# Fitting a minibinder to a DUF952 protein

The target is a DUF952 domain-containing protein from Alphaproteobacteria. Its binding site spans helices, strands and loops, mixing charged side chains with aromatic rings.

Target sequence: MPLIFKIESESVWREAVATGWYAGADVDRSDGFVHFSTAQQITETAQRHFRGRAGLLAVAFEASDFGDRLVWEPSRGGALFPHLYPAAEGARIGLDPTRALWTMELPLGSDGVPIIPDRILAC

The starting binder has 78 residues in four helices and a tail: SEEERKKQAWRAFLRSLTRAERAEFFAILMELYRTGDRATYRAKRDAFLETLGGRVSVAEFDALIEYGFDYLDNNPYD

The two are predicted to dock like this:
Amino acid sequence: MPLIFKIESESVWREAVATGWYAGADVDRSDGFVHFSTAQQITETAQRHFRGRAGLLAVAFEASDFGDRLVWEPSRGGALFPHLYPAAEGARIGLDPTRALWTMELPLGSDGVPIIPDRILAC
Amino acid sequence: SEEERKKQAWRAFLRSLTRAERAEFFAILMELYRTGDRATYRAKRDAFLETLGGRVSVAEFDALIEYGFDYLDNNPYD
Repeated sequence: MPLIFKIESESVWREAVATGWYAGADVDRSDGFVHFSTAQQITETAQRHFRGRAGLLAVAFEASDFGDRLVWEPSRGGALFPHLYPAAEGARIGLDPTRALWTMELPLGSDGVPIIPDRILAC
Repeated sequence: SEEERKKQAWRAFLRSLTRAERAEFFAILMELYRTGDRATYRAKRDAFLETLGGRVSVAEFDALIEYGFDYLDNNPYD
């Protein structure tokens, strides 16, 4: 099972750790599941959706730790992307941030695109 | 708006499906998206709609598939 990654604001992630629940980004709440990327997907995700944004982390998770809450569904270009659904009907979206394996800062490149560190790309 | 109505219909439809039904829906969508094979699509669509027990008409399903192409092409989040 691969590692999967969430790009998130460091301040939002820090608050989730402090409160014990990560409730997702605005788009996650709108769509009803938490969006993730694989190592092969995250560079384009950063380019498309995070240009110009400083203060970001990539948060790493083990996909198998989520069991059947994690569903691989077609999205961008027909590729399968990992989506984390609520644990039960009516439950809130999100996750326990103690499931995170590690985090890495994503500094802005000179072109304004967040740089994905080699550690992530090698996963 | 017309786009917001289509988006809400898409979300409502997907929420109405079991995980197995959703997987089959995406399999049908992706095969048509990648191959353009409309004869295969119609056969698989008709079989799938029969398993749904009349919950969705052919016309409604075709519209959802059309929206699905836009979803795959233009989704700002993955």

Every structure and every change in binding here is computed, not measured. Each mutant is made from the working design, the best so far, and compared with it.

## 1. Binder Arg34

True or false: changing arginine 34 to methionine favors binding.

Prediction: False; binding is about the same.

On helix 2, Arg34 hydrogen-bonds to the backbone of target Gly78. Methionine's side chain cannot donate that bond, which suggests it is dispensable, although the mutant's pose is uncertain. Arginine stays.

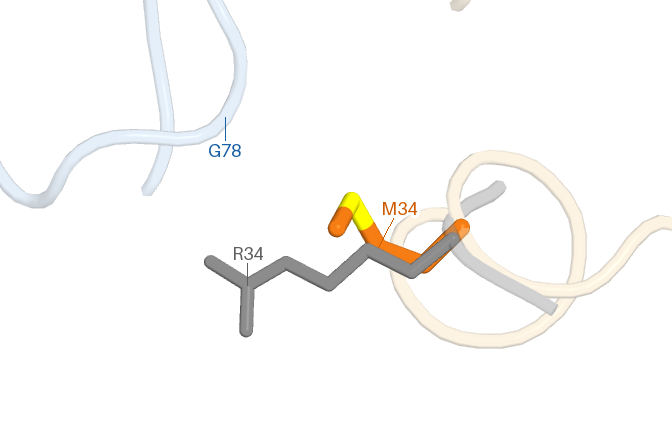
Arginine 34 to methionine near target Gly78, with the old side chain gray, the new one orange and target residues blue. Only one of the repeated predictions is pictured each time, with dashes for its possible hydrogen bonds; the discussion ignores those that don't recur across predictions.

## 2. Binder Asn75 and Pro76

Does changing asparagine 75 to glutamine and proline 76 to aspartate at least match the working design?

Prediction: Yes, it roughly matches.

In the tail, Asn75 hydrogen-bonds to target Ser75, whereas glutamine only grazes target Arg48, His49 and Arg76. Aspartate keeps proline's backbone hydrogen bond to target His49. Neither substitution is retained.

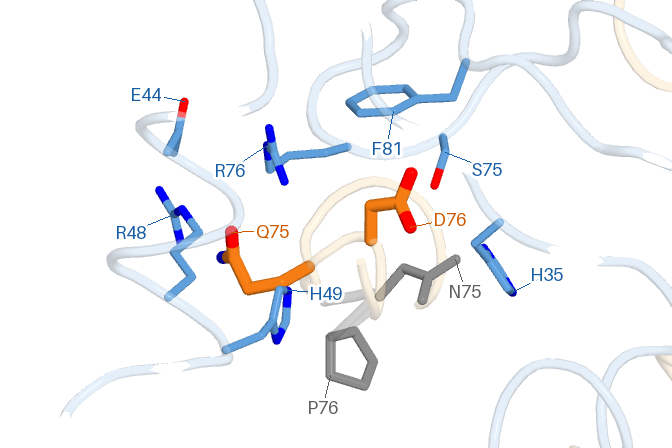
Asparagine 75 to glutamine and proline 76 to aspartate near target Arg48, His49, Ser75 and Arg76.

## 3. Binder Arg22 and Asp78

Would arginine 22 to proline, with aspartate 78 to glutamate, give the target a stronger partner?

Prediction: No, a weaker one.

Arg22, on helix 2, forms a salt bridge with target Glu73 and both touches and hydrogen-bonds to Tyr85. The terminal Asp78 pairs with target Arg76, hydrogen-bonds to Thr45 and rests against Phe81. The mutant has no reliable pose. Proline may distort the helix, or glutamate may overreach.

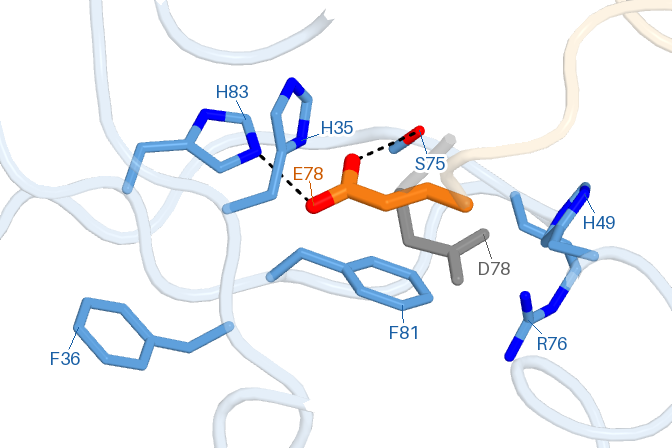
Aspartate 78 to glutamate among target His35, Ser75, Arg76, Phe81 and His83.

## 4. Binder Phe26 and Asp78

Is phenylalanine 26 to aspartate, with aspartate 78 to valine, tolerated?

Prediction: No, affinity is lost.

Phe26, on helix 2, lies against target Glu73 and Pro74. Aspartate would bring like charges together there, while valine removes a charge facing target Arg76. Either could be responsible, and the complex cannot be modelled confidently.

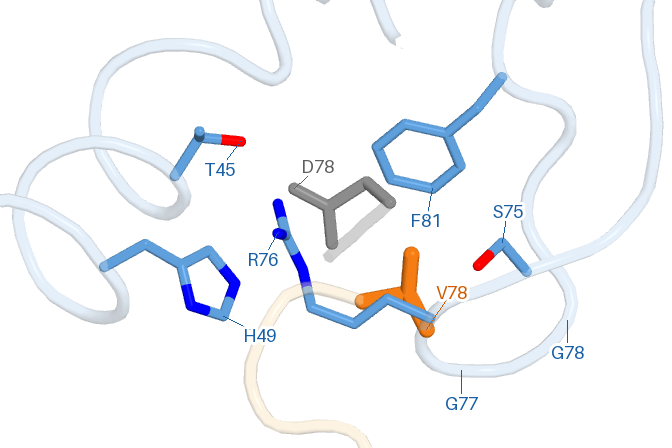
Aspartate 78 to valine, overlaid on the earlier pose, near target Thr45, Arg76 and Phe81.

## 5. Binder Arg22

Is arginine 22 to tryptophan deleterious to binding?

Prediction: Yes, it is deleterious.

Tryptophan could plausibly lie against target Tyr85, but it is bulky and has no charge to offer Glu73. No dependable pose emerges.

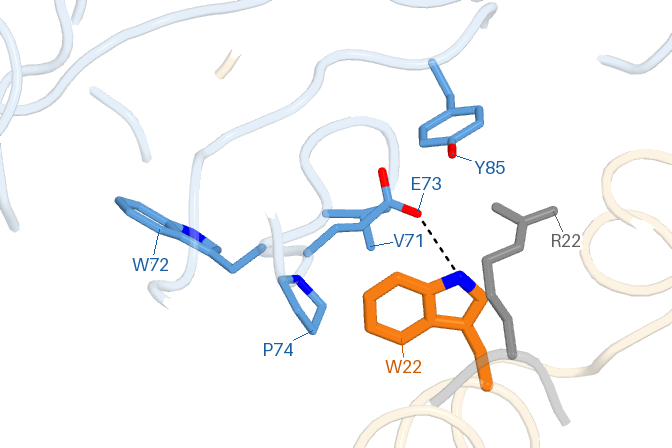
Arginine 22 to tryptophan near target Val71, Glu73 and Tyr85.

## 6. Binder Arg15 and Asn75

True or false: arginine 15 to asparagine, with asparagine 75 to aspartate, favors binding.

Prediction: True.

On helix 1, Arg15 has no lasting contact, but asparagine hydrogen-bonds to the backbone of target Ser30. Asp75 keeps the bond to target Ser75 and adds negative charge near Arg76. Binder Arg34 loses its bond to target Gly78. The substitutions' contributions cannot be separated, and both enter the working design.

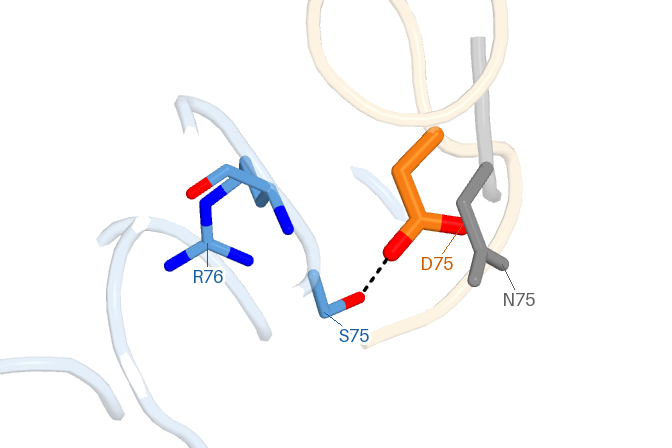
Asparagine 75 to aspartate beside target Ser75 and Arg76.

## 7. Binder Arg22

Is the arginine 22 to leucine mutant at least as good as the working design?

Prediction: No, it falls short.

Here Arg22 touches and hydrogen-bonds to target Tyr85. Leucine suits a helix but is shorter and nonpolar, so the loss may reflect missing reach and polarity. Its pose is unresolved.

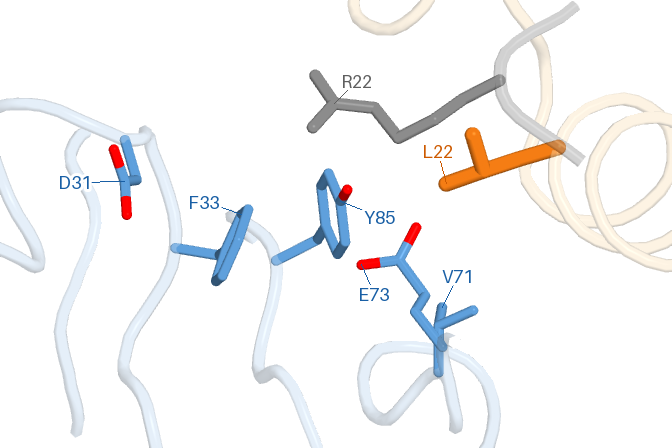
Arginine 22 to leucine near target Val71, Glu73 and Tyr85.

## 8. Binder Asp78

Does aspartate 78 to valine, alone, make a stronger partner?

Prediction: No, a weaker one.

Valine can supply neither the salt bridge to target Arg76 nor a side-chain hydrogen bond to Thr45, and the mutant lacks a trustworthy pose. This substitution could therefore account for the loss in mutant 4, leaving Phe26's importance unsettled.

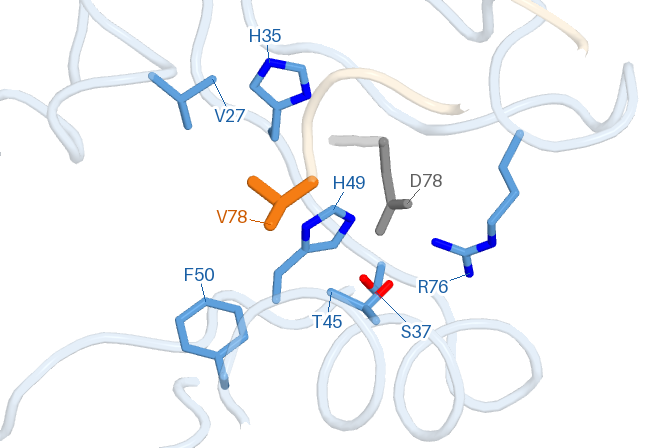
Aspartate 78 to valine among target His35, Ser37, Thr45 and Arg76.

## 9. Binder Arg22

Is arginine 22 to tryptophan tolerated in the current working design?

Prediction: No, affinity drops.

The placement is again uncertain. With both leucine and tryptophan faring worse, hydrophobic surface seems a poor exchange for arginine's flexible, charged reach toward target Tyr85.

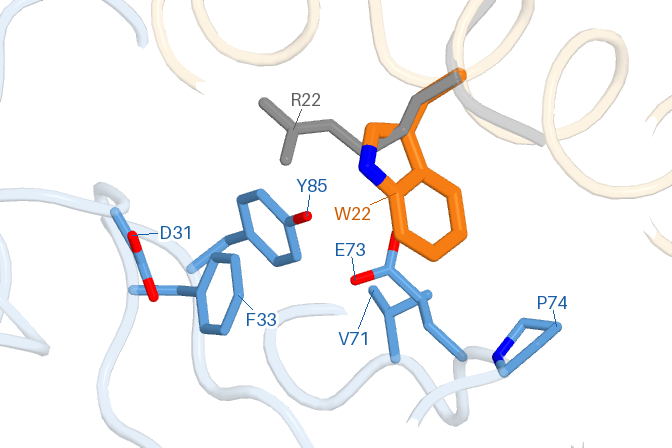
Arginine 22 to tryptophan, overlaid on the earlier pose, near target Glu73 and Tyr85.

## 10. Binder Asn74

Does asparagine 74 to glycine harm binding?

Prediction: No, it is advantageous.

Asn74, in the tail, has no persistent contact, and glycine only brushes target Arg48. Elsewhere, binder Tyr77 gains packing against target Thr45, and binder Arg34 recovers its bond to Gly78. Glycine's backbone freedom may help the tail settle. It is carried forward.

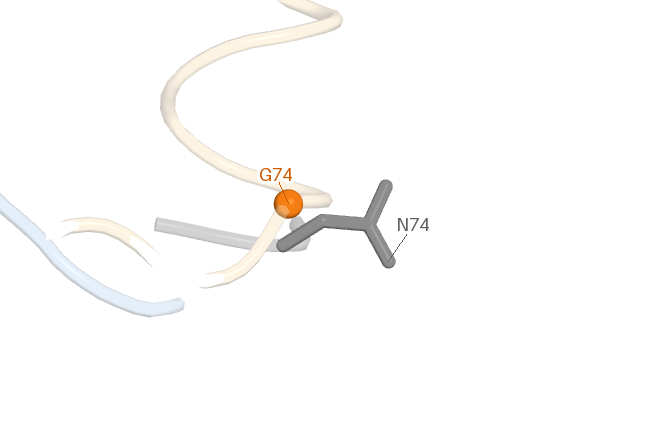
Asparagine 74 to glycine, with no target residue near enough to draw.

## 11. Binder Tyr33

True or false: tyrosine 33 to arginine favors binding.

Prediction: True.

On helix 2, tyrosine skims target Gly77, and arginine skims both Gly77 and Gly78. Binder Arg19 gains contact with target Val71, while backbone bonds from binder Arg19 and Arg34 to target Pro86 and Gly78, respectively, disappear. These contacts do not clearly explain the gain. Arg33 joins the working design.

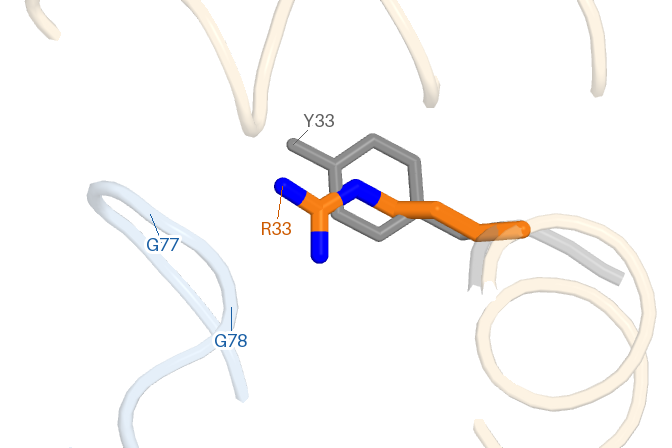
Tyrosine 33 to arginine beside target Gly77 and Gly78.

## 12. Binder Arg19 and Asp75

Does arginine 19 to tyrosine, with aspartate 75 to serine, keep up with the working design?

Prediction: No, it falls far short.

Arg19, on helix 2, touches target Val71 and hydrogen-bonds to the Asp68 backbone. Asp75 by now forms a salt bridge with target Arg48. The mutant removes both binder charges and has no convincing pose, so the blame cannot be divided.

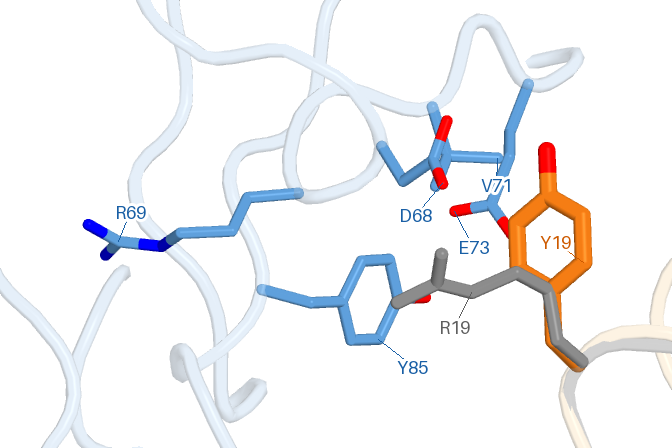
Arginine 19 to tyrosine, overlaid on the earlier pose, near target Asp68 and Val71.

## 13. Binder Arg19

Would arginine 19 to lysine give the target a stronger partner?

Prediction: Yes, a stronger one.

Lysine keeps the positive charge and the packing against target Val71 but drops the bond to Asp68. Binder Asn15 gains a hydrogen bond to the backbone of target Asp31. The slimmer side chain may let the helices sit better. Lys19 is retained.

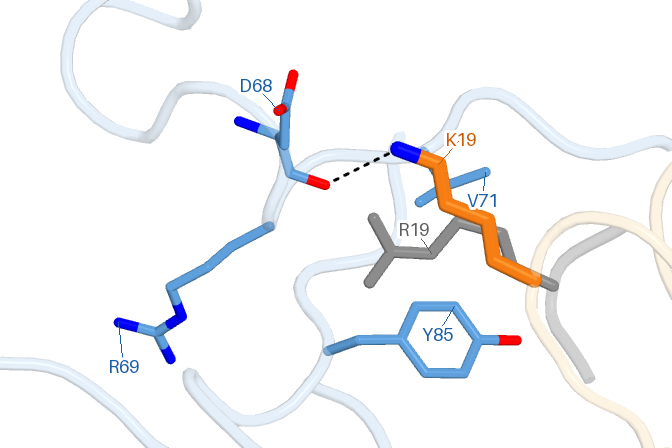
Arginine 19 to lysine near target Asp68 and Val71.

## 14. Binder Asp75

Is aspartate 75 to asparagine tolerated?

Prediction: No, much affinity is lost.

Asparagine is similar in shape but neutral, so it cannot keep the salt bridge to target Arg48, and the pose becomes uncertain. The starting design manages with asparagine, and mutant 2 with glutamine, so the dependence on charge may arise as the tail engages Arg48.

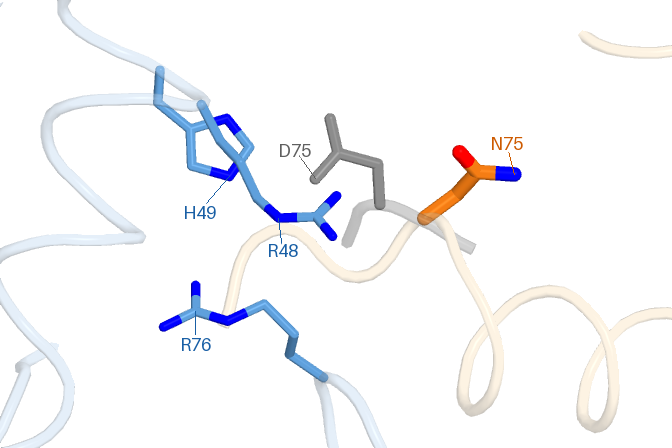
Aspartate 75 to asparagine near target Arg48, His49 and Arg76.

## 15. Binder Met30

Is methionine 30 to histidine deleterious to binding?

Prediction: Yes, severely.

Met30, on helix 2, nestles against target Pro74 and Gly78. A rigid, polar ring probably fits this surface less well than a pliable, nonpolar chain, though there is no reliable pose to inspect.

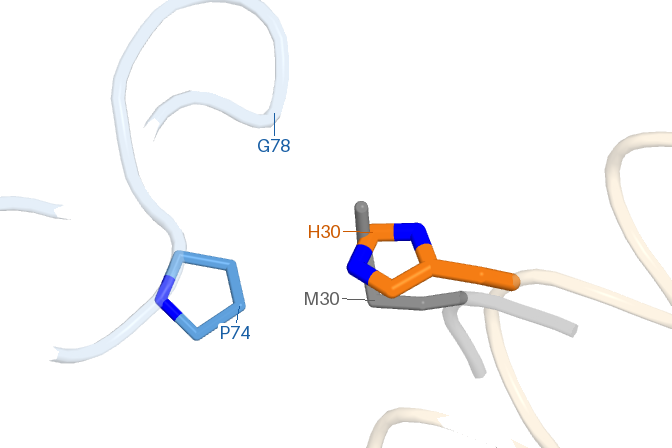
Methionine 30 to histidine beside target Pro74 and Gly78.

## 16. Binder Arg33 and Arg42

True or false: arginine 33 to tyrosine, with arginine 42 to lysine, favors binding.

Prediction: False; it strongly disfavors binding.

Tyrosine loses arginine's light touch on target Gly77 and Gly78. Position 42, on helix 3, makes no stable contact either way. Binder Arg11, Asn15 and Lys19 lose contacts with target Phe33, Asp31 and Val71, respectively, although Arg11 gains a bond to the Asp31 backbone and binder Pro76 meets target Ser75. Mutant 11 makes position 33 a suspect, but Lys42 may contribute.

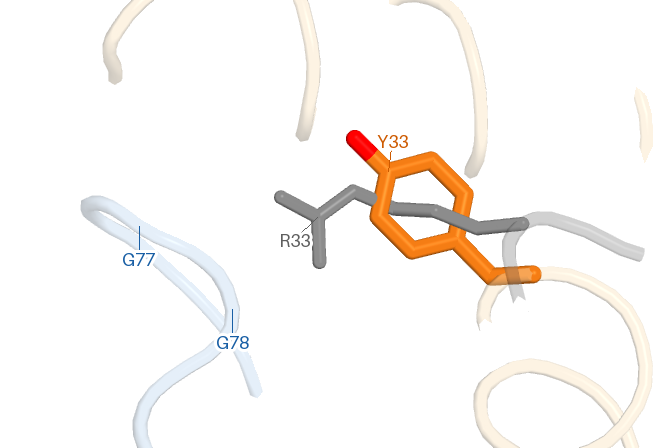
Arginine 33 to tyrosine near target Gly77 and Gly78.

## 17. Binder Leu72

Does leucine 72 to phenylalanine at least equal the working design?

Prediction: No, it is far worse.

Leu72, on helix 4, fits against target Pro74 and Ser75, and its backbone hydrogen-bonds to that of Gly77. The larger ring may crowd this close approach, but its placement is uncertain.

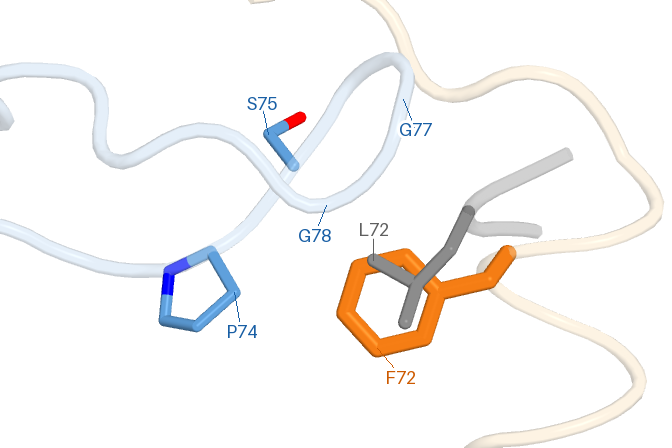
Leucine 72 to phenylalanine near target Pro74, Ser75 and Gly77.

## What this target wants

Mutant 13 is the best design, carrying Asn15, Lys19, Arg33, Gly74 and Asp75. It is predicted to bind far better than the starting design, with a confidently modelled interface.

Final sequence: SEEERKKQAWRAFLNSLTKAERAEFFAILMELRRTGDRATYRAKRDAFLETLGGRVSVAEFDALIEYGFDYLDGDPYD

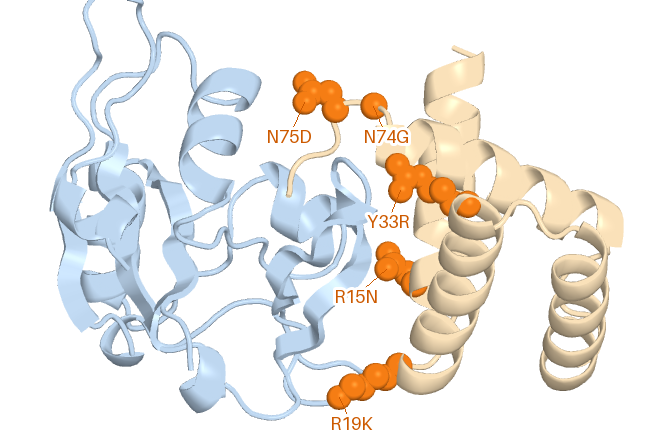
The final complex, with the target pale blue, the binder pale orange and side chains that differ from the start as orange spheres.

In the binder's tail, the predictions favor flexible Gly74 and two acids: Asp75 for target Arg48, and Asp78 for target Arg76, Ser37 and Thr45. Between them, binder Tyr77, never varied, lies against target Val27, His35, Thr45, His49 and Phe50.

Around target Pro74, the predictions favor nonpolar packing from binder Met30 and Leu72, joined by Phe26. They also favor long, positive binder side chains: Arg22 facing target Glu73 and Tyr85, Lys19 over Val71, and Arg33 near Gly77 and Gly78. On helix 1, binder Arg11 and Asn15 engage target Asp31, though neither is tested alone.

The predictions argue against neutralizing either of those tail acids, putting hydrophobic residues at binder position 22, or placing histidine at 30 or phenylalanine at 72.